Interviewer: The binder covers a patch of strands and flanking loops on a carboxypeptidase regulatory-like domain-containing protein from Rubinisphaera brasiliensis.

The target sequence is: MRVSIAAVLTAFSLFLTGCGGGGDTPDLGKVYGKVTIDGNPAASVLVTYTPAAGGRQSIGETGPDGSYQLVYSSDNMGAIIGEHNVTISSIVELDPESADTMNPGSSVPKEYLDVTKTVTVDAGSNEIDLTYP

The starting minibinder, 84 residues long, is: SIKLFIKEFFRYLKFIVENDFEDPEIKKSNLIRLNFYADEINENKKKVKKLIDKEDIKIALKYAKKLNSKIKPKLEELLESLLQ

The predicted pose of the binder on its target:
Amino acid sequence: MRVSIAAVLTAFSLFLTGCGGGGDTPDLGKVYGKVTIDGNPAASVLVTYTPAAGGRQSIGETGPDGSYQLVYSSDNMGAIIGEHNVTISSIVELDPESADTMNPGSSVPKEYLDVTKTVTVDAGSNEIDLTYP
Amino acid sequence: SIKLFIKEFFRYLKFIVENDFEDPEIKKSNLIRLNFYADEINENKKKVKKLIDKEDIKIALKYAKKLNSKIKPKLEELLESLLQ
Repeated sequence: MRVSIAAVLTAFSLFLTGCGGGGDTPDLGKVYGKVTIDGNPAASVLVTYTPAAGGRQSIGETGPDGSYQLVYSSDNMGAIIGEHNVTISSIVELDPESADTMNPGSSVPKEYLDVTKTVTVDAGSNEIDLTYP
Repeated sequence: SIKLFIKEFFRYLKFIVENDFEDPEIKKSNLIRLNFYADEINENKKKVKKLIDKEDIKIALKYAKKLNSKIKPKLEELLESLLQ
């Protein structure tokens, strides 16, 4: 009796079925917070959360006070529970009549575009403020 | 709603293809949004097929073939699967 393969596979099967019924929506945590750049609230910033273990990204856009909330899907707010790599970028307002229409309140300095922050999303609500530098 | 995500997908796809952004970070931000909407469409293919005429999918595929980005093959594959 060299290896208890059947017992391992049985435990593995039960473990695999604990993921909430086949993956329509993974377990999510709600995420909100503020973006501060050089000591000021940063409006019109695109915040991107990328799960380190893989899966769909979540994004949020900062309002006039620098606050954001993450969206996961058309029906669900938040982000996949776990570790995320967080990046920020500038938002350009789309106008069907003009490609150069800009959101005049947004510009992320180039040195912060390459900055990746690591955060953890837990079940429930998560307040995660992002400060640059 | 999925209808809004479909509308935004087409709007960003058309906008990115029709414009030549000098600042690569502005293009990157728009591509992140495009990919975000594409992922939702991909998770809801059955519903999307009922909401979009095949003619519009063919138009979108024509735009996707002009896209200069790493996500081009992903979008082509998605749109082709919606024609089936």

How do they meet?

Designer: Every structure and outcome here is predicted, and none is measured. The binder's second helix lies across the strands, reaching from target Leu113 to Arg56. Its first helix meets target loops at Ser73, Ser74 and Leu94. Each step mutates the incumbent, the best binder so far.

Interviewer: Does I2T/F5Q/R11Y help or hurt?

Designer: It is predicted to hurt. In the first helix, Gln5 trades phenylalanine's packing against target Ser73 and Ser74 for a hydrogen bond to Ser74. Binder Tyr11 loses target Leu94, Thr2 gives up a marginal contact, and the binder shifts. Lost packing may be the cost.

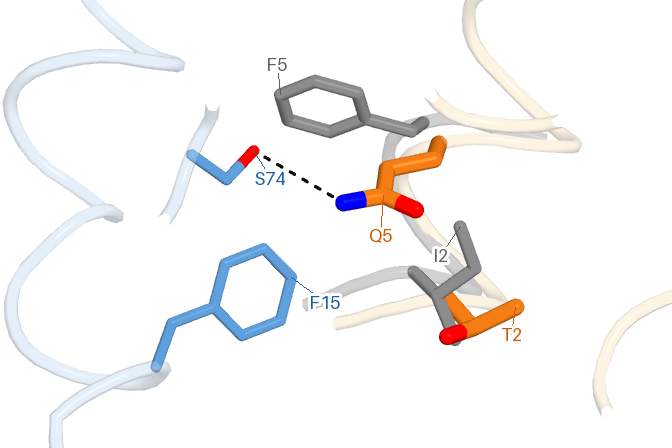
F5Q and I2T near target Phe15 and Ser74, with the old binder overlaid on the new pose, old side chains gray, new ones orange and target residues blue. Only one of the repeated predictions is pictured each time, with dashes for its possible hydrogen bonds; the discussion ignores those that don't recur across predictions.

Interviewer: If we introduce S29H/E43W, should we expect improvement?

Designer: No, expect a steep decline. In the second helix, Ser29 hydrogen-bonds to the backbone of target Ser90, while Glu43 grazes target Arg56. The variant cannot be placed reliably, so crowding by histidine is only a guess.

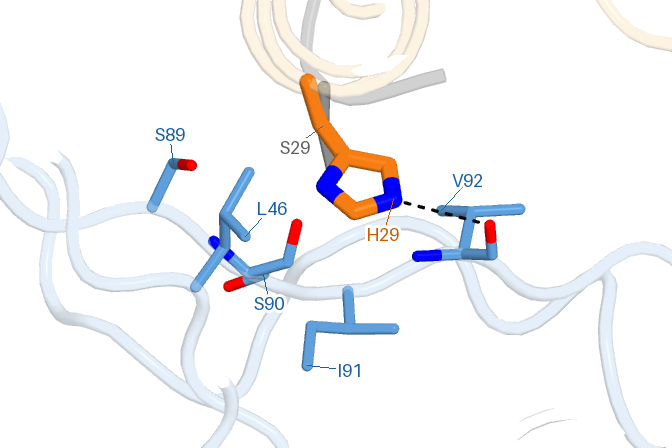
S29H beside target Leu46, Ser89 and Ser90.

Interviewer: After F5L/F15I/R33K, does it bind more or less avidly?

Designer: Less avidly, by prediction. Binder Lys33 keeps the salt bridge to target Glu61 but leans on Ile59 instead of Ile91. Binder Ile15 still meets target Leu94, though Arg11 and Tyr12 leave it, and binder Leu5 loses target Ser73 and Ser74. No single mutation can be blamed.

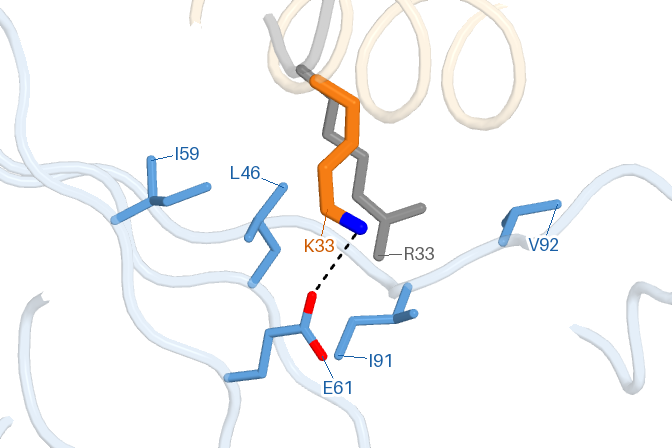
R33K beside target Ile59, Glu61 and Ile91.

Interviewer: Is S1M/F5L predicted to bind more strongly?

Designer: No, more weakly. The binder's terminal Met1 only brushes target Phe12, and Leu5 again loses the target serines as the binder moves. That loop may prefer a broad ring to a branched side chain.

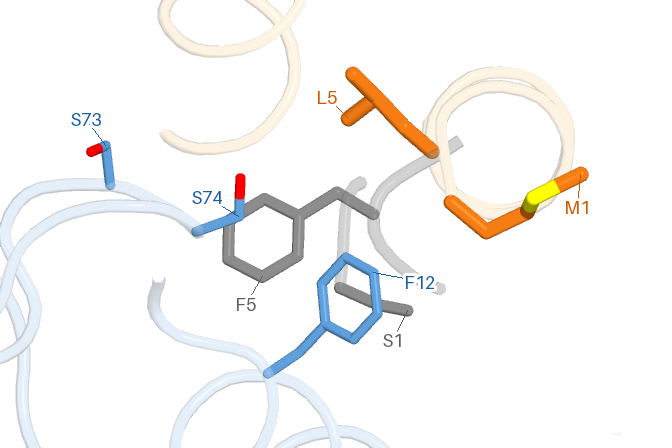
F5L and S1M with target Phe12, Ser73 and Ser74.

Interviewer: If we swap in I32E, does the binder hold on any differently?

Designer: Yes, its predicted hold is far weaker. Ile32, midway along the second helix, rests against target Leu46, and with glutamate no trustworthy arrangement emerges. Trading a hydrophobic contact for a charge seems costly in this background.

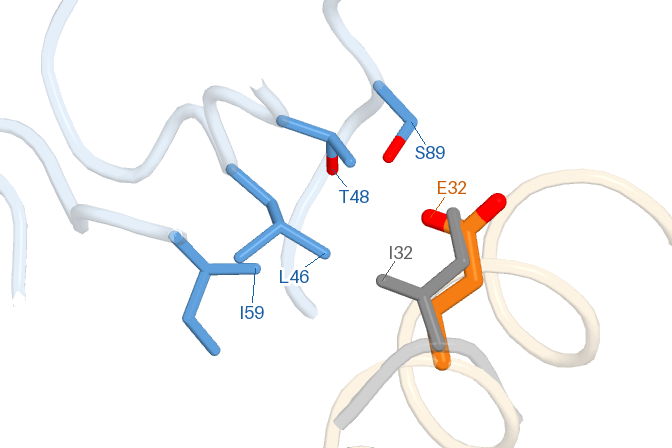
I32E among target Leu46, Thr48, Ile59 and Ser89.

Interviewer: Does F21P/E25S/I32E help or hurt?

Designer: It helps, in the prediction, and becomes the incumbent. Binder Ser25 keeps target Leu113 and adds hydrogen bonds to Ser90's backbone and side chain. Binder Glu32 now hydrogen-bonds to target Thr48, and binder Lys28 reaches target Ser89 and Leu113. Position 21, in a binder loop, makes no lasting contact either way. The accompanying mutations apparently seat the helix so that the same glutamate finds a polar partner.

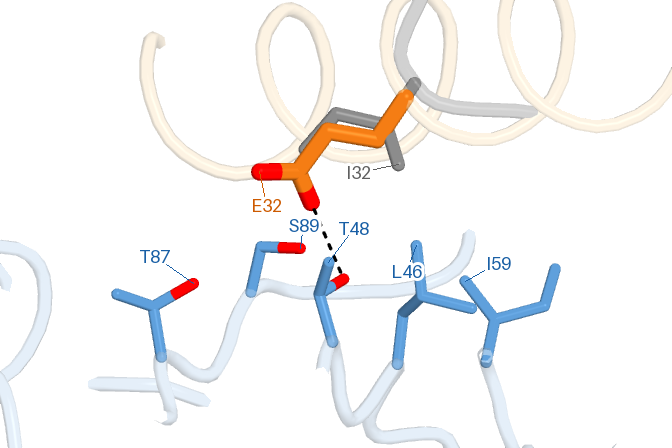
I32E with target Leu46, Thr48, Thr87 and Ser89.

Interviewer: Should we expect I2L to improve the binder?

Designer: Yes, improvement is expected, and it carries forward. Either side chain, at the start of the first helix, merely skims target Ser74. Binder Ser25 gains packing against target Ser90, but the contacts hardly explain the result.

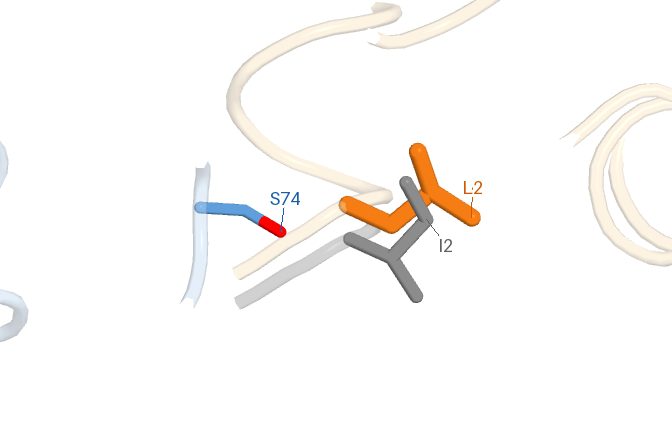
I2L near target Ser74.

Interviewer: After F36I, is binding more or less avid?

Designer: Far less avid, as modelled. Phe36, on the second helix, spans target Ile59, Val71 and Tyr72. Isoleucine reaches only target Gln57 and Ile59, and the binder shifts. This hydrophobic patch seems to need the ring's breadth, and new polar contacts elsewhere do not compensate.

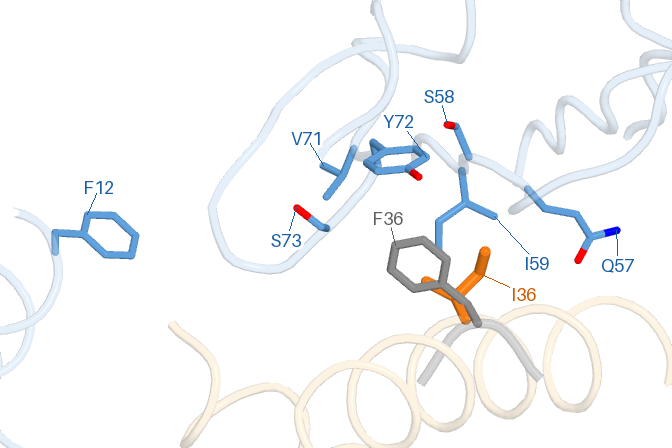
F36I with target Gln57, Ile59, Val71 and Tyr72.

Interviewer: Is S25E predicted to bind more strongly?

Designer: No, much more weakly. The restored glutamate still bonds to target Ser90's side chain but loses its backbone, and binder Ser29 and Glu32 lose packing. This isolates the value of Ser25, whose short side chain probably lets the helix sit close.

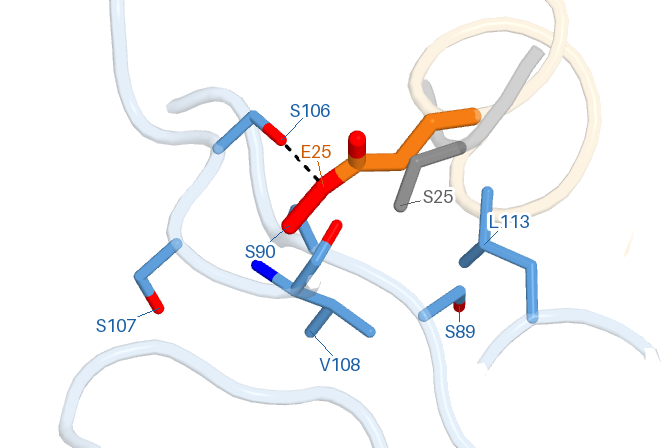
S25E beside target Ser90, Val108 and Leu113.

Interviewer: With I26H/E40Y swapped in, does the hold change?

Designer: Yes, the computed hold drops sharply. Binder His26 keeps target Val92 and adds Ser90. Further along the second helix, Tyr40 forfeits glutamate's salt bridge to target Arg56 and its bond to the Ser74 backbone. The missing charge is a plausible cause, though not isolated here.

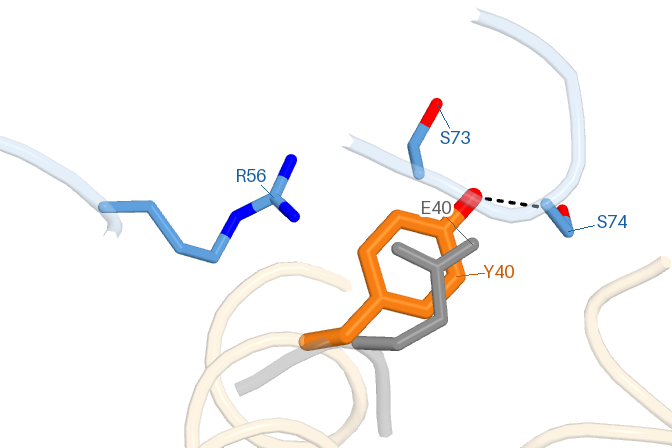
E40Y with target Arg56, Ser73 and Ser74.

Interviewer: Does S29F help or hurt?

Designer: It hurts badly, by prediction. Phenylalanine lies against target Leu46, Ser90 and Ile91, but lacks the hydroxyl that bonds to the Ser90 backbone. Binder Phe5, Ser25 and Glu32 each lose some packing, suggesting that the ring pushes the binder out of place.

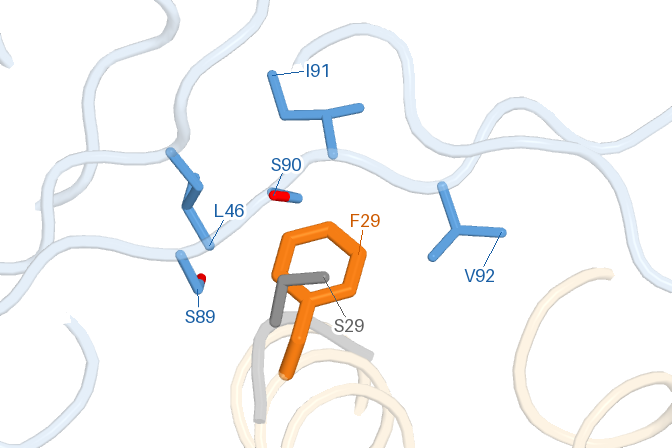
S29F among target Leu46, Ser90 and Ile91.

Interviewer: If we introduce F5Y/E40D, should the binder improve?

Designer: No, expect a decline. Binder Asp40 retains glutamate's contacts, while Tyr5 keeps target Ser74 but loses target Phe12 and Ser73. The binder moves, perhaps to accommodate the shorter acid or the added hydroxyl.

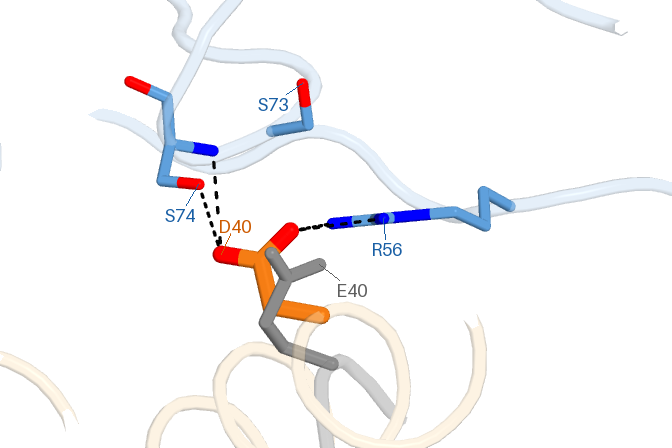
E40D with target Arg56, Ser73 and Ser74.

Interviewer: After E8D/R11Q/F15Y, does it bind more or less avidly?

Designer: Less avidly, the prediction suggests. In the first helix, Asp8 settles against target Val8 and Tyr15 keeps target Leu94. However, binder Gln11 loses arginine's packing and backbone hydrogen bond at that leucine, and binder Tyr12 also leaves it. A looser fit to this loop may be responsible.

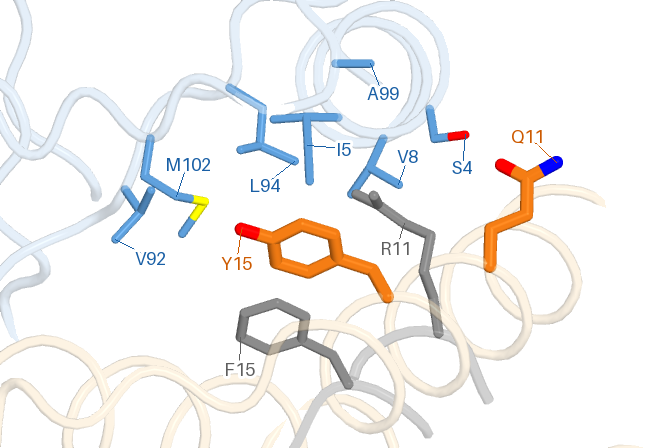
F15Y and R11Q near target Val8, Val92 and Leu94.

Interviewer: Is F15I/N42M predicted to bind more strongly?

Designer: Yes, and it becomes the incumbent. Binder Ile15 meets target Leu94 as phenylalanine does, while position 42, on the second helix, has no persistent target contact before or after. The binder repositions, but the contacts do not explain the gain or show which mutation earns it.

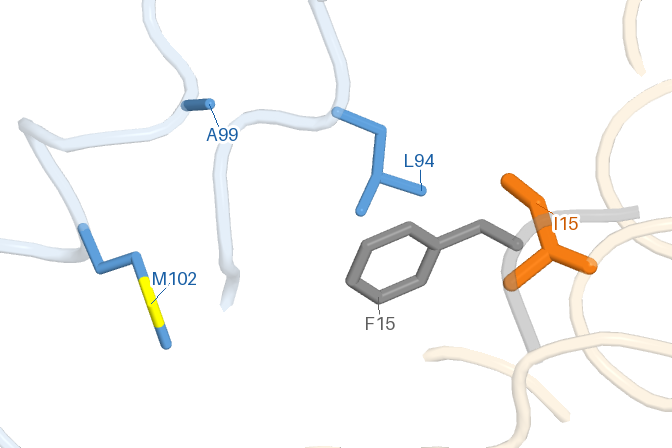
F15I beside target Leu94, Ala99 and Met102.

Interviewer: If we swap in S1E/S29T/E43L, does it hold differently?

Designer: Yes, it loses much of its predicted hold. Binder Glu1 stays peripheral, and Leu43 largely gives up glutamate's contact with target Arg56. Binder Thr29 keeps the backbone bond to target Ser90 and even adds a bond to Ser89, yet binder Arg33 and Glu40 lose some packing. Threonine's branching or the lost acid could matter.

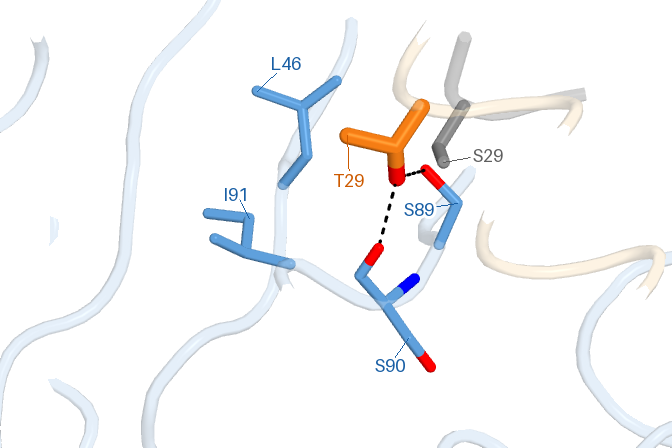
S29T among target Leu46, Ser89, Ser90 and Ile91.

Interviewer: Does I15F/I26S/E43W help or hurt?

Designer: It is expected to hurt. Binder Phe15 and Ser26 keep target Leu94 and Val92 respectively, and Trp43 lies against target Asp24 as well as Arg56. But the backbone-to-backbone hydrogen bond between binder Ser25 and target Ser90 disappears, which may outweigh the added surface.

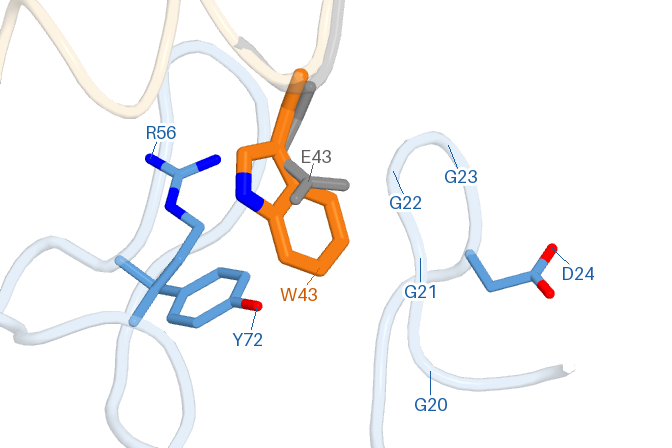
E43W near target Asp24, Arg56 and Tyr72.

Interviewer: Should we expect improvement from R11V/R33H?

Designer: No, expect a decline. Binder Val11 cannot supply arginine's hydrogen bond to the backbone of target Leu94. Binder His33 preserves packing against target Leu46 and Ile91, but the salt bridge to Glu61 becomes a hydrogen bond. Both sites may favor arginine's long polar reach.

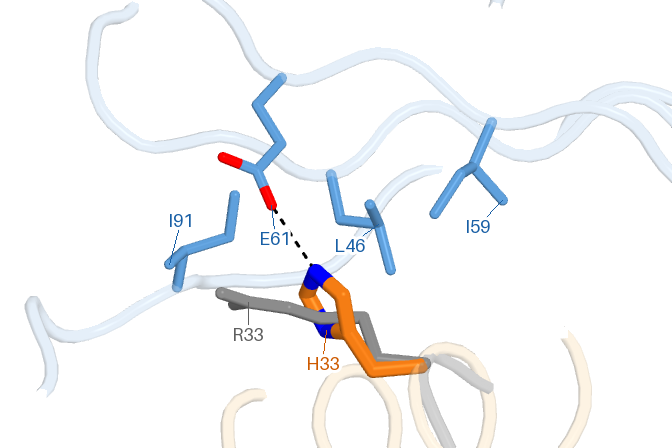
R33H with target Leu46, Glu61 and Ile91, the old binder overlaid on the new pose.

Interviewer: After E40S, is binding more or less avid?

Designer: Much less avid, as computed. Serine hydrogen-bonds to target Arg56 but loses the salt bridge and all contact with Ser73 and Ser74. Binder Glu43 picks up a bridge to that arginine without rescuing the design, so Glu40's value probably includes gripping the serine loop.

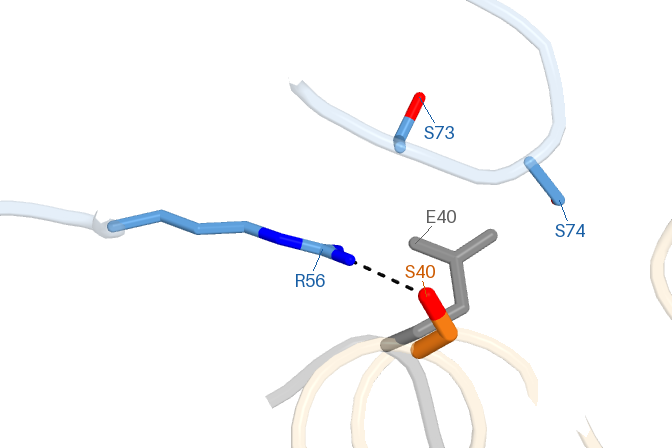
E40S with target Arg56, Ser73 and Ser74.

Interviewer: Is R11L/S25L predicted to bind more strongly?

Designer: No, far more weakly. The new leucines touch target Leu94 and Leu113 respectively, but these positions lose their hydrogen bonds to target Leu94 and Ser90. Binder Lys28, Ser29 and Glu32 also shed contacts. Hydrophobic packing seems a poor substitute here.

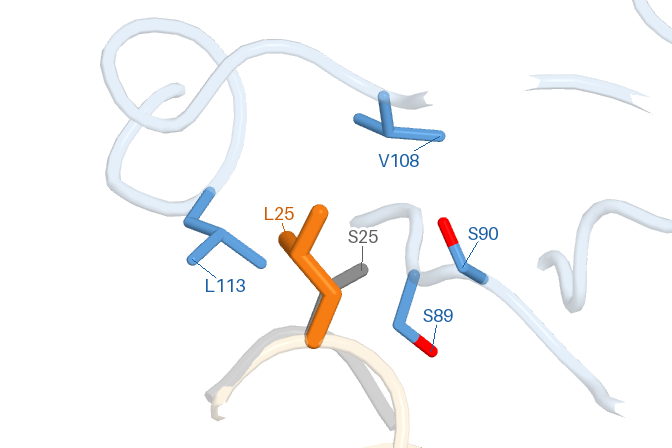
S25L beside target Ser89, Ser90, Val108 and Leu113.

Interviewer: Which design is best overall?

Designer: The one carrying I2L/F15I/F21P/E25S/I32E/N42M, which is predicted to be far better than the start and has a confidently modelled interface.

Its sequence is: SLKLFIKEFFRYLKIIVENDPEDPSIKKSNLERLNFYADEIMENKKKVKKLIDKEDIKIALKYAKKLNSKIKPKLEELLESLLQ

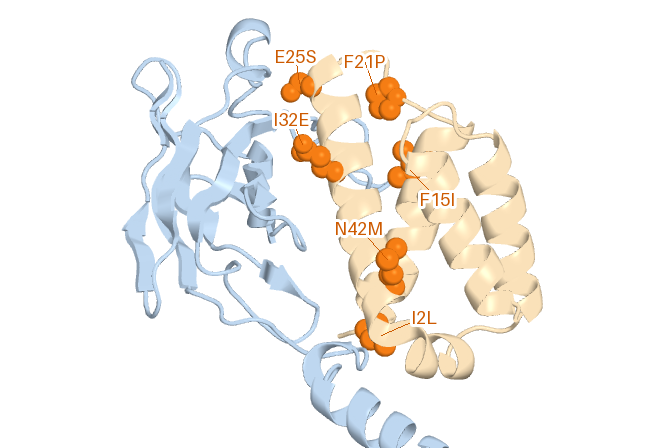
The whole final complex, target pale blue and binder pale orange, with side chains that differ from the start as orange spheres.

Interviewer: What does this target want from a binder?

Designer: The predictions favor a closely seated second helix, with small serines at 25 and 29 bonding to target Ser90. They favor an aromatic ring at binder position 36 over target Ile59, Val71 and Tyr72, and glutamate at 40 linking target Arg56 to Ser74. In support, binder Ile26 covers target Val92, Arg33 pairs with target Glu61, and Glu32 bonds to target Thr48, though that glutamate fares well only in designs with Ser25.

On the first helix, where the evidence comes from combined mutations, they favor Phe5 against target Ser73 and Ser74, with Arg11 and a hydrophobic residue at 15 meeting target Leu94. They argue against bulk at binder positions 25 and 29, shrinking Phe36, and removing the acid at 40.